The target is acyl carrier protein from Comamonadaceae.

Target sequence: MPAFVRAFTDLLAAGALWISRPGIRAPGPFRGRPCQGRAWRRAFPHAGKEEIRDFLDMFAGSFLLHAGERLRFAPEDRILDVYAARYPRKGGLGVDAMELEVLALETRGRYGVDLEAIWSEHLTLGELFAACRSGERLPPR

Starting nanobody binder, numbered sequentially along the chain: QLQLVESGGGLVQAGGSMRLSCAASRNLSIYQFGWHRQAPGKQRELVAKILPVITDYADSVKGRFTISRDNTKNTVYLQMNSLKVEDTAVYYCAARRIFSSAYYWGQGTQVTVSS

A model of the two together, with the target as the first chain:
């Protein structure tokens, strides 16, 4: 593999190329929050930075958010609150829970975790991350 | 498999109120719910929708209809106020699993608004 291709893939893995992603800003009360990295390190002191980043990239991607928004979210944030903030006035009668469905698919594909099986109206990002780390896995698809 | 049973329909005078109930056979937490209606000769239309923290309504019923849920009773409600003859229809409760495209329908309950 040519050196520039490997350098390109290294930059992609580090998130450097995500600056051109067409994603949107974090919704409503999450927009403009300070970086939440300290909250994540405090809640999961034994998790690697890459582990936390990869999880938050999955979450942000499932919600079509710009990669730079991943640290607007804290472990105590409820997934359903983030979903609701995307649709503050009109969820639309034709709007399905597509972001939640994508999150479930990504969670299963990347971590082997069945989001529906652990779901509650109060499920937080930290609780989902903890499940992803513990390896509560489903049979391969 | 989720089963849905509507009740509360009937005859009501224009300007009156009525409350529909939809009893679900399972916990509501993994479903979004909607009320649909179908008037004679017309296509079925979604009139109200609820997720745990989101509600939305068709423009024709905004301000008059309220959807709500009671998770302890596994029941979804449609409160209909200021009823019009145009609201006459069979009303159906529907559920979609949040994490898939599976849909479930009740059998419907007739609402008739007389002038």
């Amino acid at each position: 593999m040519p050196a520039f291709v490997r350098a390109f893939t290294d930059l992609l893995a580090a998130g450097a190329l995500w600056i051109s992603r067409p994603g949107i800003r974090a919704p409503g009360p999450f927009r403009g929050r300070p970086c939440q990295g300290r909250a994540w390190r405090r809640a999961f002191p034994h998790a690697g930075k890459e582990e936390i980043r990869d999880f938050l990239d999955m979450f942000a991607g499932s919600f079509l958010l710009h990669a730079g928004e991943r640290l607007r979210f804290a472990p105590e944030d409820r997934i359903l609150d983030v979903y609701a903030a995307r649709y503050p006035r009109k969820g639309g009668l034709g709007v399905d829970a597509m972001e939640l469905e994508v999150l479930a698919l990504e969670t299963r594909g990347r971590y082997g975790v069945d989001l529906e099986a652990i779901w509650s109206e109060h499920l937080t990002l930290g609780e989902l991350f903890a499940a992803c780390r513990s390896g509560e896995r489903l049979p391969p698809r | 498999q989720l089963q849905l049973v509507e009740s509360g329909g009937g005859l009501v005078q224009a300007g009156g109120s009525m409350r529909l109930s939809c009893a679900a056979s399972r916990n509501l937490s993994i479903y979004q719910f909607g009320w649909h209606r179908q008037a004679p000769g017309k296509q079925r239309e979604l009139v109200a929708k609820i997720l745990p923290v989101i509600t939305d309504y068709a423009d024709s019923v905004k301000g008059r209809f309220t959807i709500s849920r009671d998770n302890t009773k596994n029941t979804v409600y449609l409160q209909m106020n200021s009823l019009k003859v145009e609201d006459t229809a069979v009303y159906y409760c529907a559920a979609r699993r949040i994490f898939s495209s599976a849909y479930y329908w009740g059998q419907g309950t007739q609402v008739t608004v007389s002038s």

All structures and binding outcomes here are computed; none comes from a measurement.

## Ile98Val

Ile98, in the binder's CDR3 loop, rests against target Leu100. What does Ile98Val do?

Prediction: This design is predicted to bind far worse than the starting one, and the model cannot place it reliably. Valine is only one carbon smaller, so isoleucine's extra reach may matter.

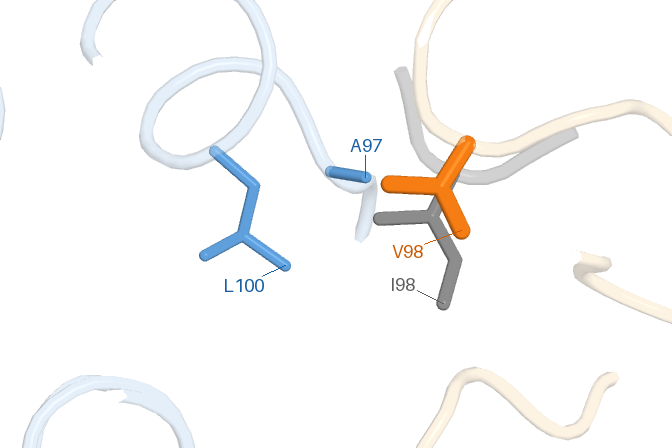
Ile98Val, with the old side chain in gray, the new one in orange, and target Ala97 and Leu100 in blue. Each close-up shows one of several predicted models, with close polar atoms joined by dashes; the description keeps to bonds found in a majority of the models.

## Ser100Thr

Binder Ser100, in CDR3, only grazes target Glu101. How does Ser100Thr fare?

Prediction: It outperforms the starting design in silico and becomes the best design so far. Thr100 lightly brushes target Glu101 and Glu116. Such faint contacts explain little, though the branched side chain may steady the loop.

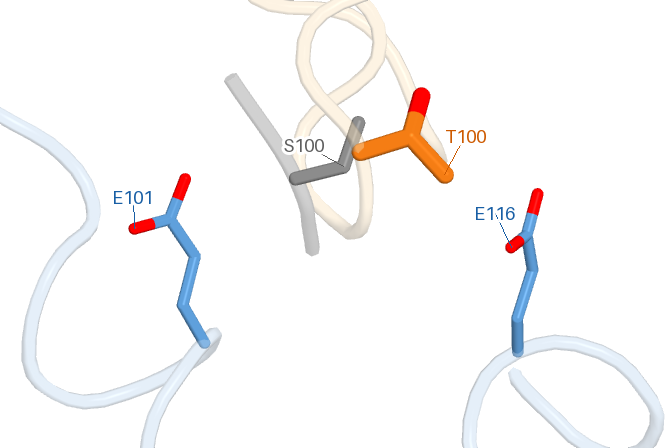
Ser100Thr beside target Glu101 and Glu116.

## Ser29Met and Lys49Arg

Binder Ser29, in CDR1, makes a backbone hydrogen bond to target Trp119 and touches Glu121. Binder Lys49, in CDR2, lies against target Leu93 and hydrogen-bonds to the backbone of Leu93 and Val95. What if Ser29Met and Lys49Arg come together?

Prediction: The pair is strongly disfavored against the best design so far, with no dependable binding arrangement. Either larger side chain could crowd its site, but their effects cannot be separated.

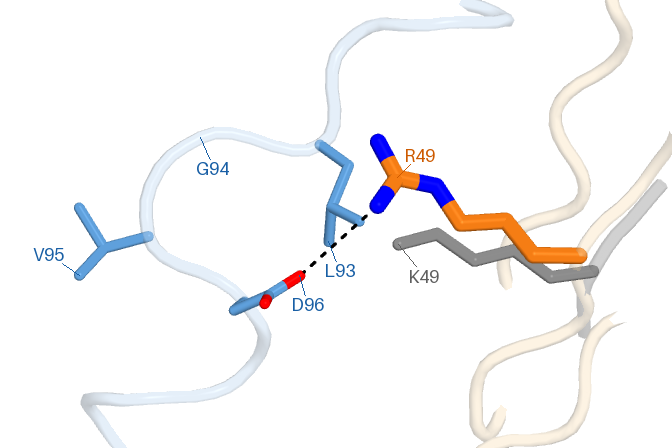
Lys49Arg with target Leu93, Gly94, Val95 and Asp96.

## Ile30Pro

Binder Ile30, in CDR1, sits against target Glu116 and Trp119. What follows from Ile30Pro?

Prediction: The result is a much poorer predicted binder whose position on the target is uncertain. Proline restricts the backbone and lacks an amide hydrogen, so it may distort CDR1 as well as shorten the side chain's reach.

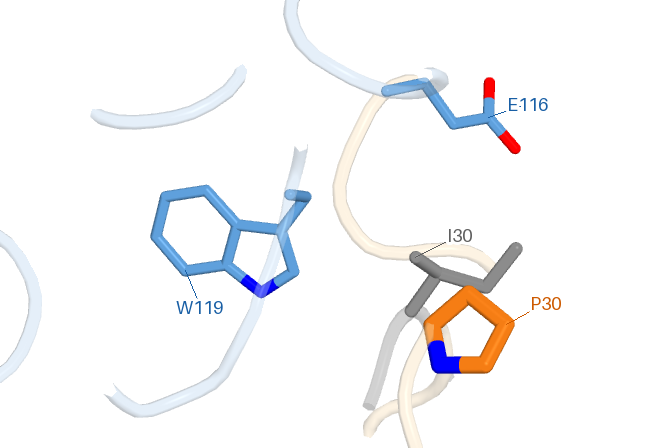
Ile30Pro near target Glu116 and Trp119.

## Thr55Ile and Ser101Gly

Binder Thr55, in CDR2, just skims target Lys90, and binder Ser101, in CDR3, hardly meets target Pro2. How do Thr55Ile and Ser101Gly fare together?

Prediction: The calculation favors this design over the best so far, and both substitutions are carried forward. Ile55 has no consistent target contact, while Gly101 makes a backbone hydrogen bond to target Glu101. Target Asp96 gains a hydrogen bond from binder Gln32 and a salt bridge from Lys49. Binder Ile98 reaches target Trp119, although binder Asn71 loses its hydrogen bond to target Glu121. The interface appears to resettle, and neither substitution can be credited alone.

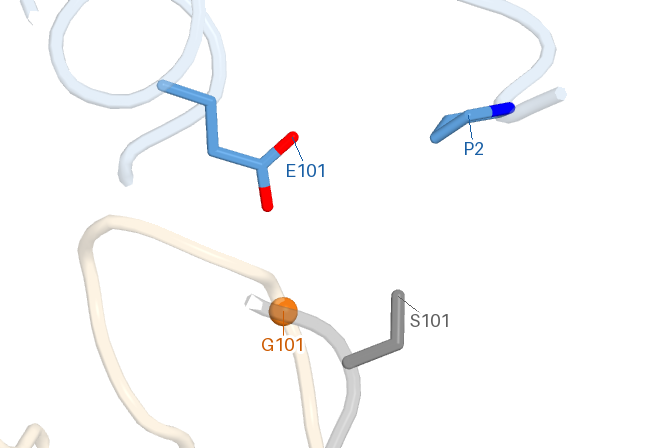
Ser101Gly with target Pro2 and Glu101.

## Lys49Tyr

Binder Lys49 now forms a salt bridge with target Asp96. What is the effect of Lys49Tyr?

Prediction: The design is far less likely to bind, by the model. Tyr49 leans on target Leu93 and Val95. Binder Gln32 shifts its hydrogen bond from target Asp96 to the Val95 backbone, and binder Ile98 leaves target Trp119. The new nonpolar contacts apparently cannot replace the charge pair.

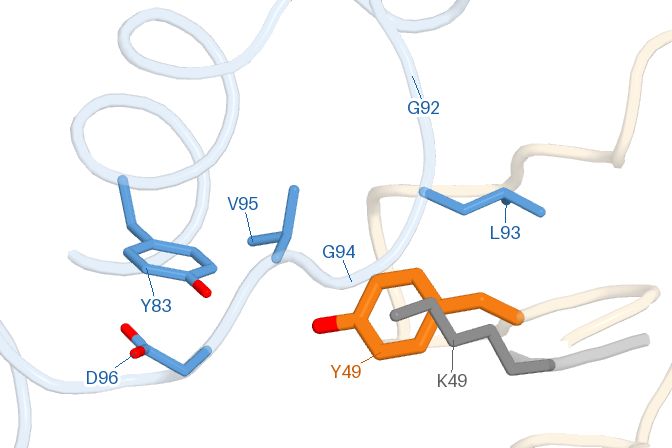
Lys49Tyr among target Tyr83, Leu93, Val95 and Asp96.

## Asp56Thr

Binder Asp56, in CDR2, touches target Leu93. What happens when Asp56Thr removes its charge?

Prediction: The design underperforms the best so far in silico. Thr56 meets target Gly91 instead, and binder Lys49 gains a hydrogen bond to the target's Val95 backbone. Binder Gln32, Ile98 and Gly101 lose their respective links to target Asp96, Trp119 and Glu101, suggesting a shift that spreads beyond CDR2.

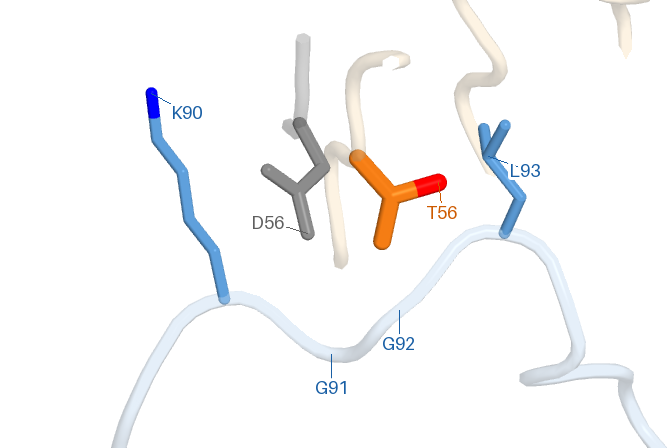
Asp56Thr alongside target Lys90, Gly91, Gly92 and Leu93.

## Arg96Trp

Binder Arg96, in CDR3, contacts target Asp96 and forms a salt bridge with Glu101. How does Arg96Trp compare?

Prediction: It is predicted to bind much worse, and no trustworthy complex emerges. A bulky, uncharged ring probably suits this acidic patch poorly.

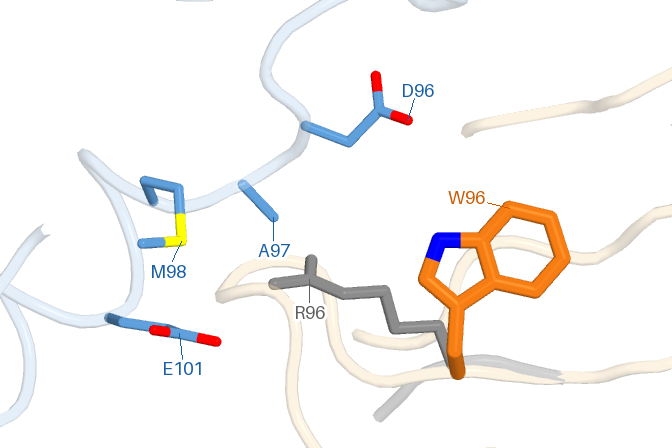
Arg96Trp laid onto the earlier design's pose, with target Asp96, Ala97, Met98 and Glu101.

## Lys49His

What if Lys49His puts histidine in place of the binder lysine that pairs with target Asp96?

Prediction: This is a poorer predicted binder than the best design so far. His49 only brushes target Gly92. Binder Ile30 and Ile98 both lose target Trp119, and binder Gly101 loses its hydrogen bond to target Glu101. Like tyrosine, the mostly neutral histidine seems unable to stand in for lysine's charge.

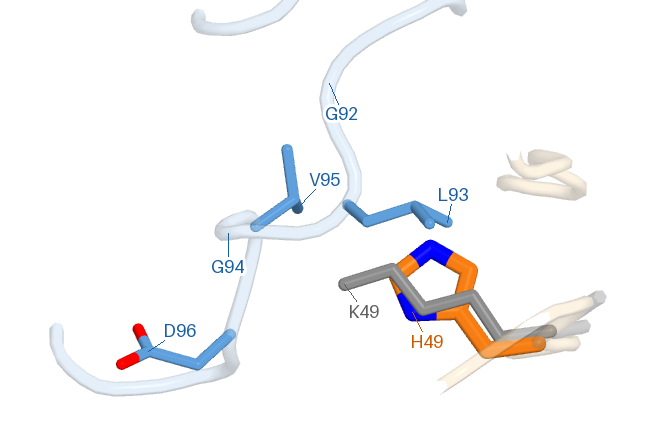
Lys49His with the target stretch from Gly92 to Asp96.

## Ile98Pro

In the best design so far, binder Ile98 lies against target Trp119. What does Ile98Pro bring?

Prediction: The calculation heavily disfavors it and finds no convincing placement. Proline may bend CDR3 out of shape. Together with the valine result, this suggests that the position needs isoleucine's full size and shape.

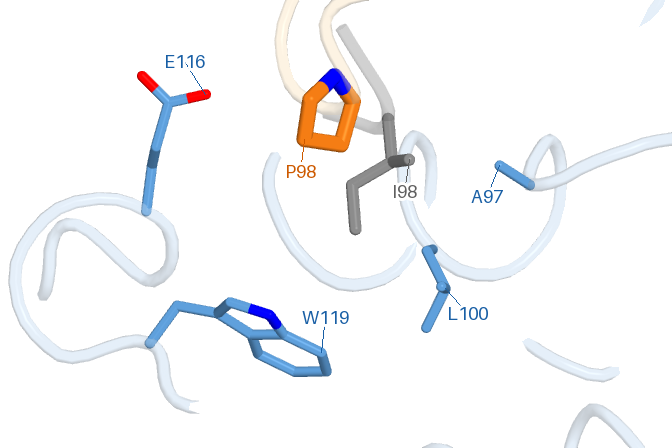
Ile98Pro laid onto the earlier design's pose, with target Ala97, Leu100, Glu116 and Trp119.

## Ile55Thr and Phe99Tyr

Binder Ile55 has no lasting partner on the target, whereas Phe99, in CDR3, nestles among target Leu100, Ala104, Leu115, Glu116 and Trp119. What comes of combining the reversion Ile55Thr with Phe99Tyr?

Prediction: The design underperforms by a wide margin in silico and lacks a reliable bound position. Tyrosine's hydroxyl may be costly to bury in this largely nonpolar pocket, but the reversion could also contribute.

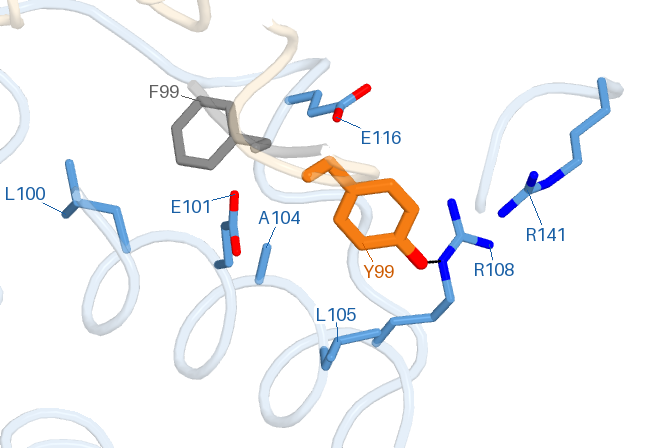
Phe99Tyr amid target residues including Leu100, Glu101, Ala104 and Glu116.

## Pro52Ser

Binder Pro52, in CDR2, rests on target Leu80 and Glu121. Where does Pro52Ser lead?

Prediction: The design is predicted to bind better and becomes the best so far. Ser52 still touches target Glu121 and now hydrogen-bonds to it. The contact with target Leu80 goes, binder Val53 parts from target Leu80 and Ala84, and binder Gly101 loses its bond to target Glu101. Pairing a hydroxyl with a carboxylate, perhaps helped by a freer backbone, seems to outweigh these losses.

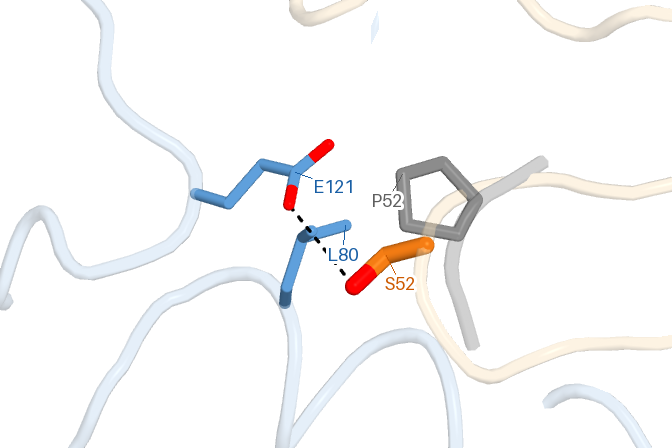
Pro52Ser next to target Leu80 and Glu121.

## Ile30Trp

Binder Ile30 still touches target Glu116 and Trp119. How does the larger side chain of Ile30Trp fare?

Prediction: By the model, this design is less likely to bind. Trp30 keeps target Trp119 but not Glu116. Binder Gly101 regains its bond to target Glu101, while binder Arg96 loses a hydrogen bond to the target's Ala97 backbone. The broad ring may fit this site less closely than isoleucine does.

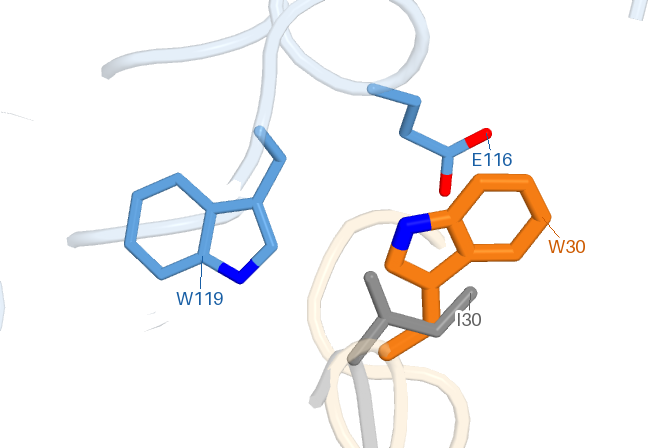
Ile30Trp with target Glu116 and Trp119.

## Phe99Trp

Binder Phe99 occupies the pocket formed by target Leu100, Ala104, Leu115, Glu116 and Trp119. What does Phe99Trp change?

Prediction: It yields a far poorer predicted binder, even though Trp99 touches the same residues. Binder Ile30 and Ile98 lose target Trp119, and binder Arg96 loses its bond to the target's Ala97 backbone. The larger ring plausibly enters the pocket at the cost of displacing its neighbors.

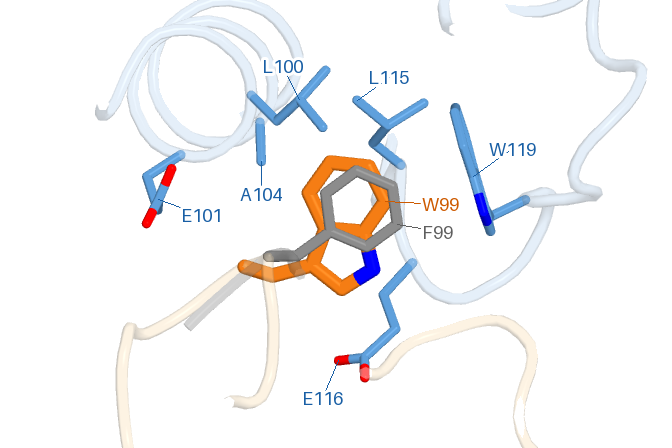
Phe99Trp among target Leu100, Glu101, Ala104, Leu115, Glu116 and Trp119.

## Arg96Lys

Binder Arg96 hydrogen-bonds to the target's Ala97 backbone and forms a salt bridge with Glu101. What is the outcome of Arg96Lys?

Prediction: The design performs about the same in silico, and the best design so far keeps arginine. Lys96 gives up the backbone bond but forms salt bridges with target Asp96 and Glu101. Set beside the tryptophan result, this suggests that positive charge is the main requirement here.

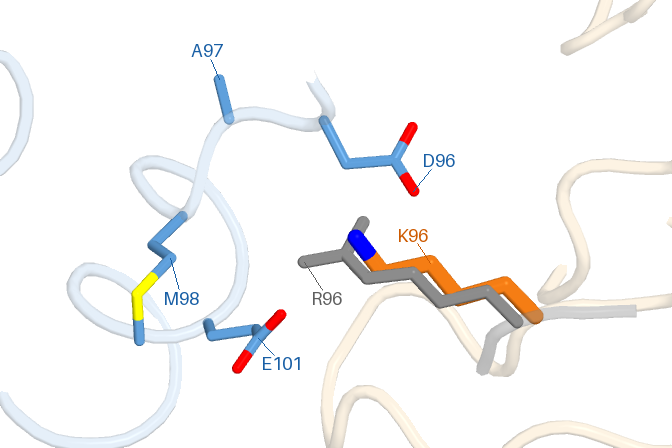
Arg96Lys near target Asp96, Ala97, Met98 and Glu101.

## Arg97Ser

Binder Arg97, in CDR3, forms a salt bridge with target Glu116. What results from Arg97Ser?

Prediction: The calculation disfavors it. Ser97 makes only glancing contact with target Glu101. Elsewhere, binder Lys49 meets target Leu93, binder Arg96 forms a salt bridge with target Asp96, and the backbones of binder Ile98 and target Glu101 share a hydrogen bond. These gains apparently fall short of replacing the lost charge pair.

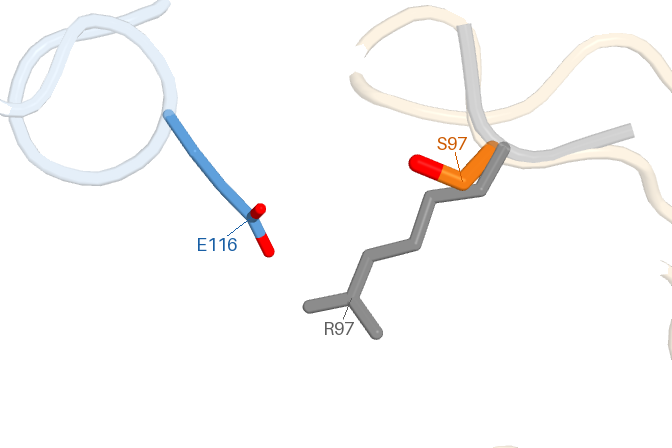
Arg97Ser beside target Glu116.

## What does this target want from a binder?

The best design overall carries Pro52Ser, Thr55Ile, Ser100Thr and Ser101Gly. It is predicted to bind far better than the starting design, and its interface is modelled with confidence.

Final sequence: QLQLVESGGGLVQAGGSMRLSCAASRNLSIYQFGWHRQAPGKQRELVAKILSVIIDYADSVKGRFTISRDNTKNTVYLQMNSLKVEDTAVYYCAARRIFTGAYYWGQGTQVTVSS

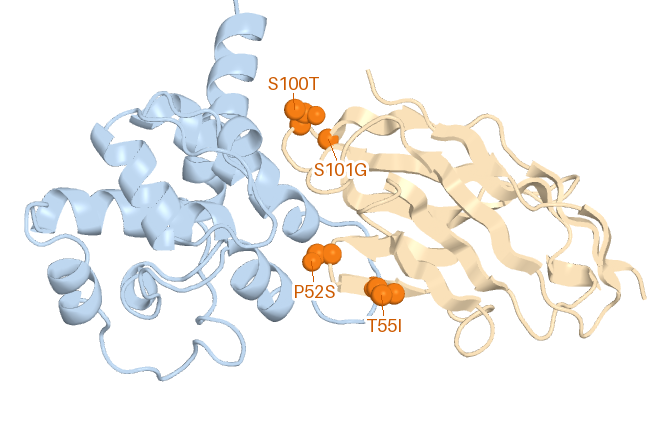
The whole final complex, with the target in pale blue, the binder in pale orange, and side chains that differ from the start as orange spheres.

The predictions favor a closely fitted nonpolar core. Binder Phe99 sits among the target's helical Leu100, Ala104, Leu115 and Glu116, and joins binder Ile30 and Ile98 around target Trp119. Phenylalanine and the isoleucines outperform every replacement tried, although tyrosine at 99 appears only alongside another substitution.

Around that core, the predictions favor positive charges and hydrogen-bond donors facing the target's acidic residues. Arginine or lysine at binder position 96 pairs with target Glu101, and binder Arg97 with target Glu116. Binder Ser52 and framework Arg69 engage target Glu121, while the backbone of binder Ser29 bonds to target Trp119. Binder Leu51 and Ile54 cover the target helix bearing Leu80, Tyr83 and Ala84, though they, like Arg69, are never varied.

The calculation also prefers keeping binder Lys49 and Asp56, even though Lys49 is not among the final contacts. It favors Thr100, and Ile55 with Gly101 as a pair, possibly through effects on loop shape.

The changes it argues against in the binder are proline at 30 or 98, valine at 98, tryptophan at 30 or 99, and loss of charge at 49, 56, 96 or 97.